# A minibinder for an OB-fold protein

The target is an OB-fold nucleic acid binding domain-containing protein from unclassified Acidobacteriota.

Target sequence: MTRRYWGFVVVFCGLLVTTRPALAHHSLNSEFQMGKPTELKGILTKVEWDNPHVFWYLDVKDASGNAARWSVEGLPPSYLHRSGVSRTDMLALVGKEVTIHGRLAKDGSKLMFGLDFVLPDGRVIPVGPKAGDDNP

Starting binder sequence: SPLRELTRVDFAALSDEELDRYWQYAMHDREVKDALDRAEDGTDPEADAVFRAFLALYYVVFRRAFQQ

Modelled complex:
Amino acid sequence: MTRRYWGFVVVFCGLLVTTRPALAHHSLNSEFQMGKPTELKGILTKVEWDNPHVFWYLDVKDASGNAARWSVEGLPPSYLHRSGVSRTDMLALVGKEVTIHGRLAKDGSKLMFGLDFVLPDGRVIPVGPKAGDDNP
Amino acid sequence: SPLRELTRVDFAALSDEELDRYWQYAMHDREVKDALDRAEDGTDPEADAVFRAFLALYYVVFRRAFQQ
Repeated sequence: MTRRYWGFVVVFCGLLVTTRPALAHHSLNSEFQMGKPTELKGILTKVEWDNPHVFWYLDVKDASGNAARWSVEGLPPSYLHRSGVSRTDMLALVGKEVTIHGRLAKDGSKLMFGLDFVLPDGRVIPVGPKAGDDNP
Repeated sequence: SPLRELTRVDFAALSDEELDRYWQYAMHDREVKDALDRAEDGTDPEADAVFRAFLALYYVVFRRAFQQ
């Protein structure tokens, strides 16, 4: 009786581990609303220049004026660097207002898959794959 | 090795399940991460091959996401 119950608990715990959001094993469409273009405008507060994804963090004000922190997932540092976007360039934007275009997470979390940044001076920095790009 | 295999795969030909397995490997594997770290300055041809494979994988996953 006890061993069967313990084995049942182990299997159940294993299933819970495999169902957590960070283990989503589907395409980007299963994690993000890829058909729904969205923009975020806010103050860039942090850049995590790390592999396999660069992350940006924004403070975005809602309609009530309350700030919420958003996370923006991007491509690897090597992609950005080889596209002419340095770590220093991105860090220099910390504290400034930026606009980011991308796709929101499906699970309602404050997470975006980032496609491009619009800088205060109007420059556009691509940070994700372009639609229709066949040959990177 | 799994890392070398990654550099030889035609991701566009894979089923969604096969593509997802490579995606999970690429996103969580330490050897992949270490190769991507070495690829940033462009001086390591083996790391460059891993970066190119990673990017190719990303674009196939991205394209399929747009088709849904």

All structures and binding effects here are model predictions, and experiments might show something different.

## Binder helices 3 and 4 beside the target's Pro76–Arg82 stretch

What does F51Y, in binder helix 4, do to the starting design?

Prediction: The mutant is expected to be a stronger binder. Like Phe51, Tyr51 lies against target Ser78, Tyr79 and Arg82, but it adds a hydrogen bond to the Tyr79 backbone. The hydroxyl probably helps by finding a partner at no cost to ring packing. This mutant becomes the reference, the design on which new mutants are built and judged.

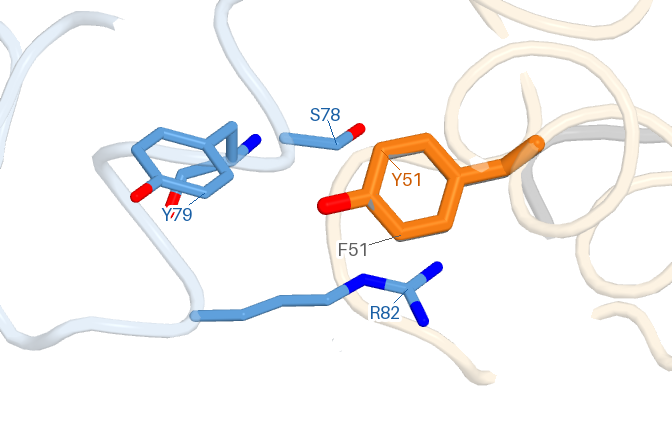
F51Y beside target Ser78, Tyr79 and Arg82, with the old side chain gray, the new one orange and target residues blue. Only one of the repeated predictions is pictured each time, with dashes for its possible hydrogen bonds; the text counts only contacts that most of the models share.

How does A39W, in helix 3, fare?

Prediction: It is far less likely to bind, by the model. The backbone of binder Ala39 hydrogen-bonds to target Ser78 and Arg82. So close an approach may leave no room for tryptophan, but the mutant cannot be placed reliably enough to tell. Ala39 stays.

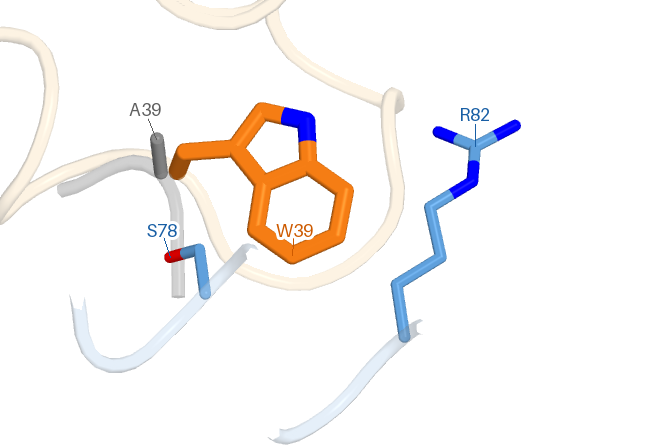
A39W with target Ser78 and Arg82.

What happens next door with E40L?

Prediction: The substitution is predicted to be harmless, with no clear gain. Binder Glu40 hydrogen-bonds to target Trp49 and, through its backbone, to Ser78 and His81. Leucine keeps only the Ser78 bond, still rests on His81 and adds contact with Pro77. Nonpolar packing may offset the lost bonds. The reference keeps Glu40.

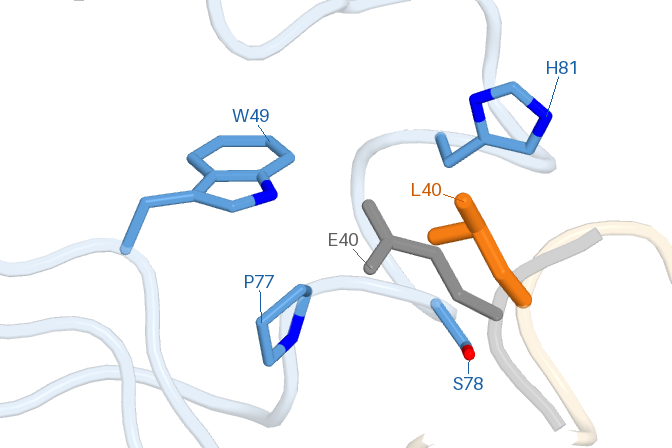
E40L with target Trp49, Pro77, Ser78 and His81.

What is the effect of F54Y in helix 4?

Prediction: The mutant is about as likely to bind as the reference, by the model. Either ring sits against target Pro52 and Pro76, and tyrosine adds a hydrogen bond to His53. That bond may only repay the cost of taking the hydroxyl out of water. The reference is unchanged.

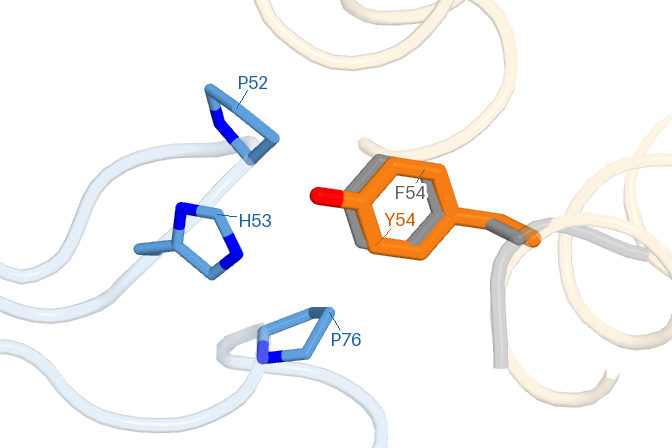
F54Y with target Pro52, His53 and Pro76.

## Along helix 4 to the binder's C-terminus

What does Q68H do at the end of the chain?

Prediction: It is predicted to be harmless. Binder Gln68 hydrogen-bonds to target Asn29, whereas histidine finds no lasting partner, and binder Phe62 also loses contact with target Leu28. A bond at a mobile chain end probably contributes little. Gln68 remains.

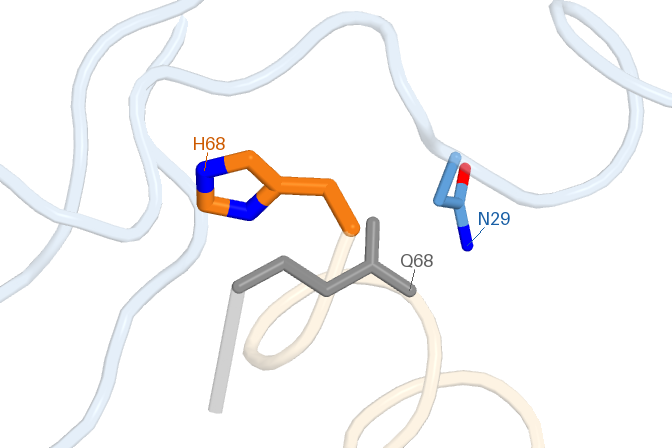
Q68H with target Asn29.

How does the middle of helix 4 respond to Y58W?

Prediction: A weaker binder is expected. Binder Tyr58 nestles against target His53, Leu75, Phe113 and Pro129. Tryptophan keeps Leu75 and Phe113 and reaches Leu28, but gives up His53 and Pro129, suggesting that the larger ring fits this site less well. Tyr58 is retained.

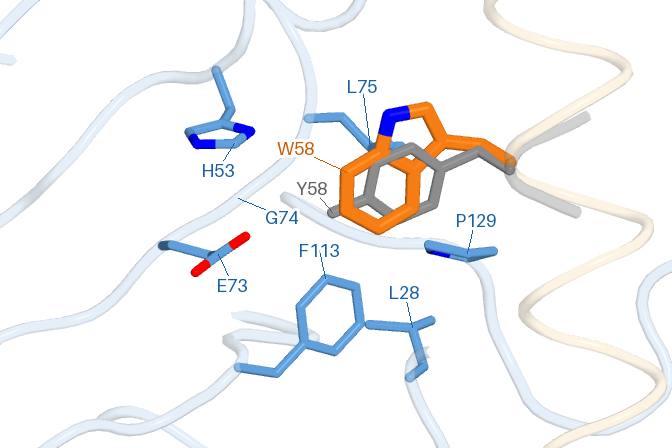
Y58W among target residues including Leu28, His53, Leu75, Phe113 and Pro129.

What about Y59E, one position along?

Prediction: This substitution is predicted to be harmful. Binder Tyr59 lies along a target loop at Pro129, Asp133, Asn135 and Pro136, while glutamate only grazes Pro129 and Asn135. Losing the ring's broad surface is the likely cause, and a negative charge may also be unwelcome near target Asp133 and Asp134. The mutant is set aside.

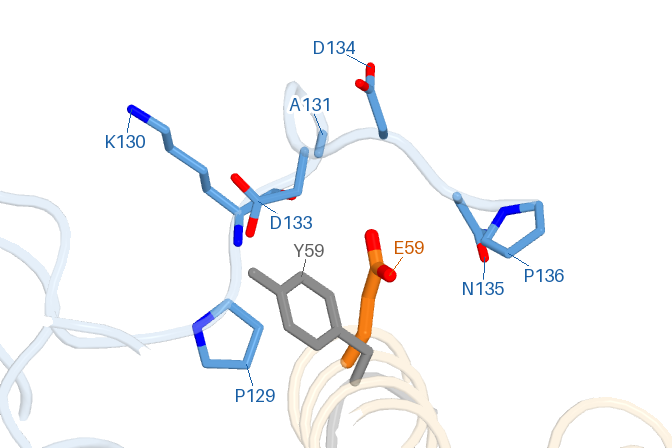
Y59E beside the target loop that includes Pro129, Asp133, Asn135 and Pro136.

What follows from F66M, near the end of helix 4?

Prediction: The mutant is more likely to bind, by the model. Binder Phe66 touches target Ala131, whereas Met66 settles against target Met34. A flexible nonpolar side chain may reach that surface more easily than a rigid ring. The reference now carries F51Y/F66M.

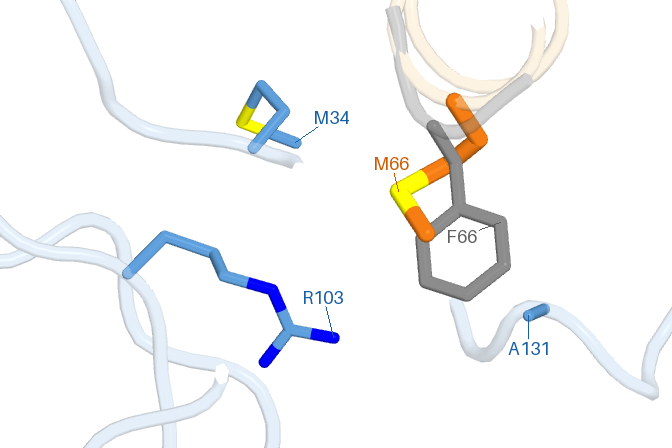
F66M with target Met34, Arg103 and Ala131.

How does F62Q, a helical turn earlier, affect the design?

Prediction: It is expected to be a much weaker binder. Binder Phe62 contacts target Leu28, Met34, Phe113, Leu115 and Pro129 through Ala131. Glutamine keeps only Phe113 and Pro129, adding a hydrogen bond to the Pro129 backbone, while binder Tyr51 and Gln68 lose their hydrogen bonds. The new bond apparently cannot replace a ring filling a largely hydrophobic site. Phe62 stays.

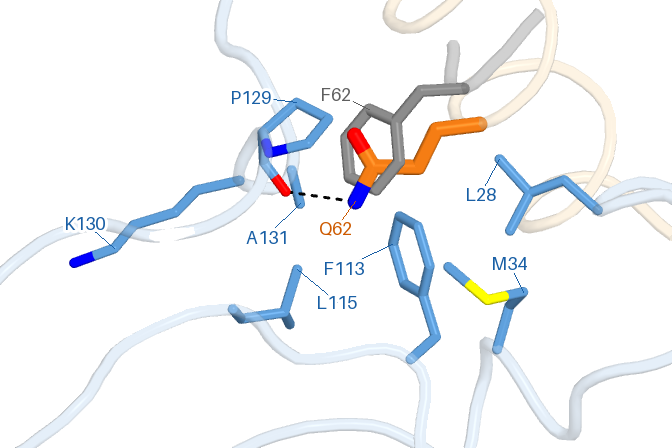
F62Q among target residues including Leu28, Met34, Phe113, Leu115 and Pro129.

What does the combination F54Y/L55V/Y59F do in helix 4?

Prediction: Together these substitutions are predicted to be helpful. Binder Tyr54 keeps target Pro52 and Pro76 and adds packing and a hydrogen bond with His53. The smaller Val55 holds target Tyr79 but releases Leu75. Binder Phe59 takes up both Leu75 and Tyr79, keeping target Pro129 and Asn135 while leaving Asp133 and Pro136. Elsewhere, binder Asp20 meets target Ser27 and binder Gln24 bonds to the target His26 backbone, though binder Glu40 stops packing against target His81.

Valine may make room for Phe59 to turn toward the nonpolar surface, but no single substitution can be credited, and F54Y alone makes little difference in its earlier setting. All three join the reference.

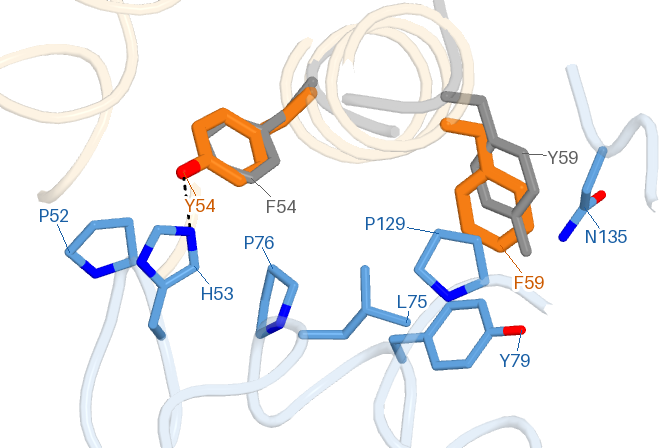
Y59F and F54Y with target Pro52, His53, Leu75, Pro76, Tyr79, Pro129 and Asn135.

What comes of M66P, back near the helix's end?

Prediction: By the model, the mutant is less likely to bind. Proline touches target Asn29 in place of Met34. Binder Ala65 parts from target Leu28, binder Phe59 from target Asn135, and Tyr51 loses its hydrogen bond. Proline lacks both methionine's reach and a backbone NH, so it may also distort the helix. Met66 is kept.

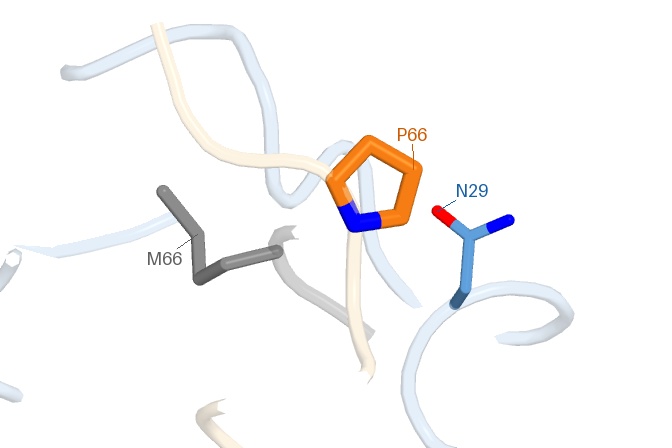
M66P with target Asn29, the old binder laid onto the new pose.

## Around the target's Trp49–His53 loop

What is the effect of K33A in binder helix 3?

Prediction: The substitution is predicted to be harmful. Lysine and alanine both touch target Asn51, so the local contacts do not explain the result. Farther off, binder Glu40 and Tyr51 lose hydrogen bonds to target Ser78 and Tyr79, although Glu40 gains packing and Tyr54 gains a bond to the target Pro52 backbone. Lysine's charge may complement target Asp50, its salt-bridge partner in the starting design. Lys33 stays.

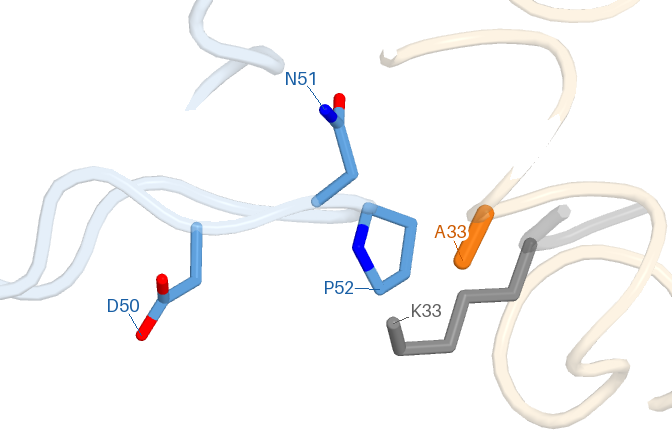
K33A with target Asp50, Asn51 and Pro52.

How does M27E/K33A/E40A, spanning helices 2 and 3, fare?

Prediction: A far weaker binder is expected. Like Met27, binder Glu27 rests on target His53, and it adds a hydrogen bond there, but its negative charge lies near target Glu73. Binder Ala33 scarcely reaches target Asn51, and Ala40 loses the bonds to target Trp49 and Ser78. Binder Asp20, Tyr51 and Phe59 also lose interactions. Repulsion and lost contacts may add up; K33A is unfavorable alone, but the shares of the other two cannot be separated. None is carried forward.

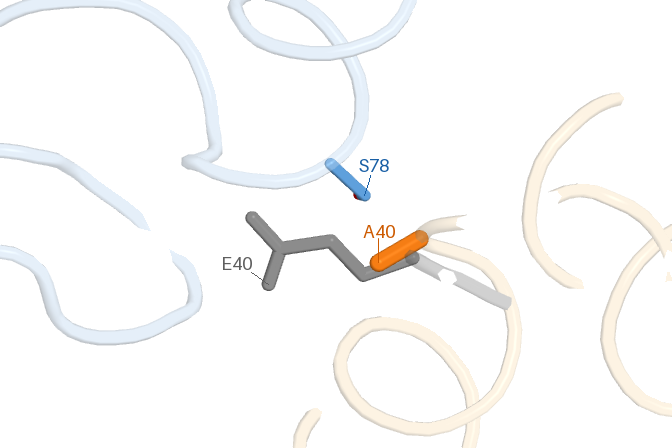
E40A with target Ser78, the old binder laid onto the new pose.

What does Y54I do where helix 4 faces this loop?

Prediction: It makes the design much less likely to bind, by the model. Isoleucine gives up binder Tyr54's contacts with target Pro52 and His53 and only brushes Pro76. Binder Glu40 loses its hydrogen bonds too, and new packing by binder Trp23 and Met27 does not compensate. Since phenylalanine and tyrosine perform alike here, the flat aromatic ring is probably what matters. The reference keeps Tyr54.

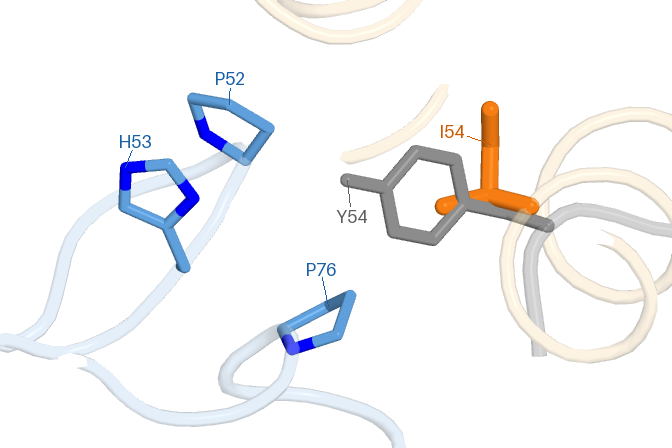
Y54I with target Pro52, His53 and Pro76.

What happens with L36N in helix 3?

Prediction: This change is predicted to be very harmful. Binder Leu36 covers target Asn51 and Pro52, and asparagine loses Pro52. It gains a backbone hydrogen bond to target Ser78, and binder Arg63 forms a salt bridge with target Asp134, yet these seem poor replacements for nonpolar packing against a proline ring. Leu36 remains.

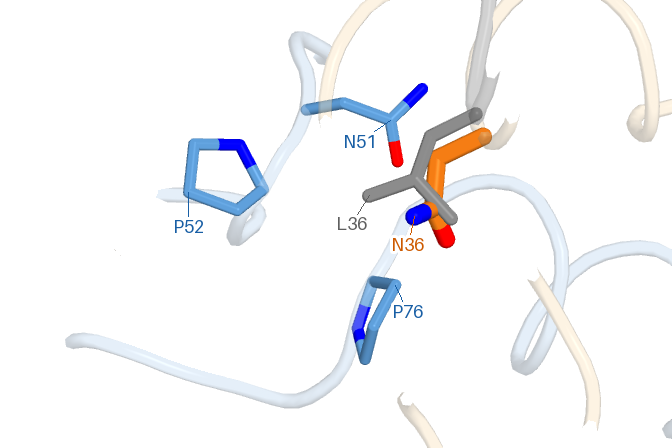
L36N with target Asn51, Pro52 and Pro76.

How does the neighboring D37E compare with the reference?

Prediction: It is expected to be neither a stronger nor a weaker binder. Binder Asp37 hydrogen-bonds to target Asn51, which the longer glutamate only skims. Binder Leu36 and Glu40 gain packing along target Pro76 to Ser78, while Glu40 and Tyr51 each lose a hydrogen bond and Phe59 leaves target Asn135. These shifts may roughly cancel. Asp37 is retained.

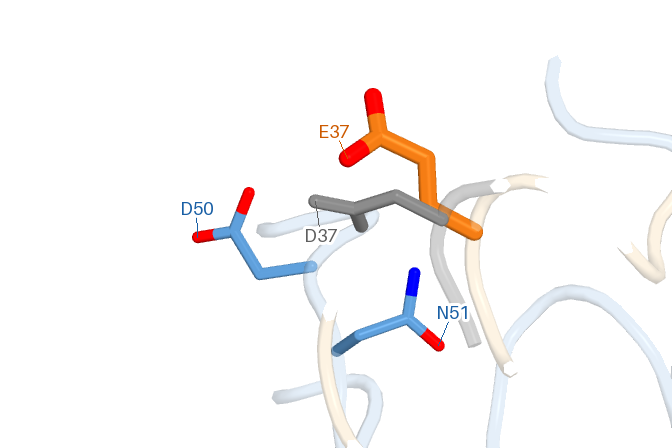
D37E with target Asp50 and Asn51.

## The interface as a whole

The best design carries F51Y/F54Y/L55V/Y59F/F66M. It is expected to be a much stronger binder than the starting design, and its interface is modelled with confidence.

Final binder sequence: SPLRELTRVDFAALSDEELDRYWQYAMHDREVKDALDRAEDGTDPEADAVYRAYVALYFVVFRRAMQQ

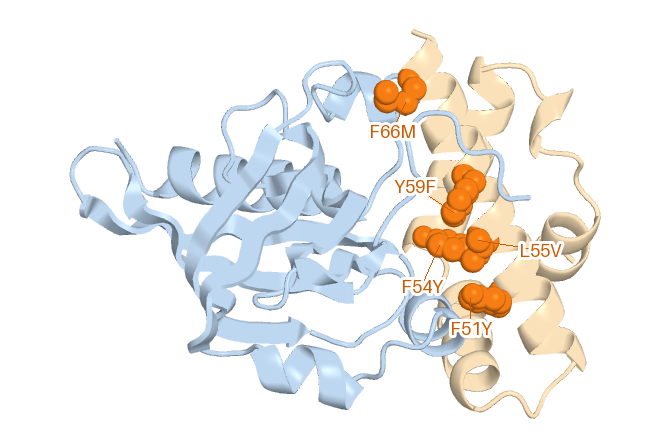
The final complex, with the target pale blue, the binder pale orange and side chains that differ from the start as orange spheres.

The predictions favor an aromatic face on binder helix 4. Tyr51 packs against the target's short helix and bonds to its Tyr79 backbone, and Phe or Tyr at binder position 54 meets target Pro52 and Pro76. Binder Tyr58 and Phe62 cover the hydrophobic surface around target Phe113. Position 59 favors a ring, with Phe doing well alongside Tyr54 and Val55, and flexible Met66 reaches target Met34.

On binder helix 3, the predictions favor Lys33 near target Asp50, nonpolar Leu36 against target Pro52 and a small residue at 39. Binder positions 37, 40 and 68 each tolerate the single substitution tried. The changes to avoid are polar side chains at 36 and 62, glutamate at 59, isoleucine at 54, tryptophan at 39 or 58, alanine at 33 and proline at 66. An added hydrogen bond is predicted to help at best when existing packing survives, and it does not make up for abandoning this target's nonpolar surfaces.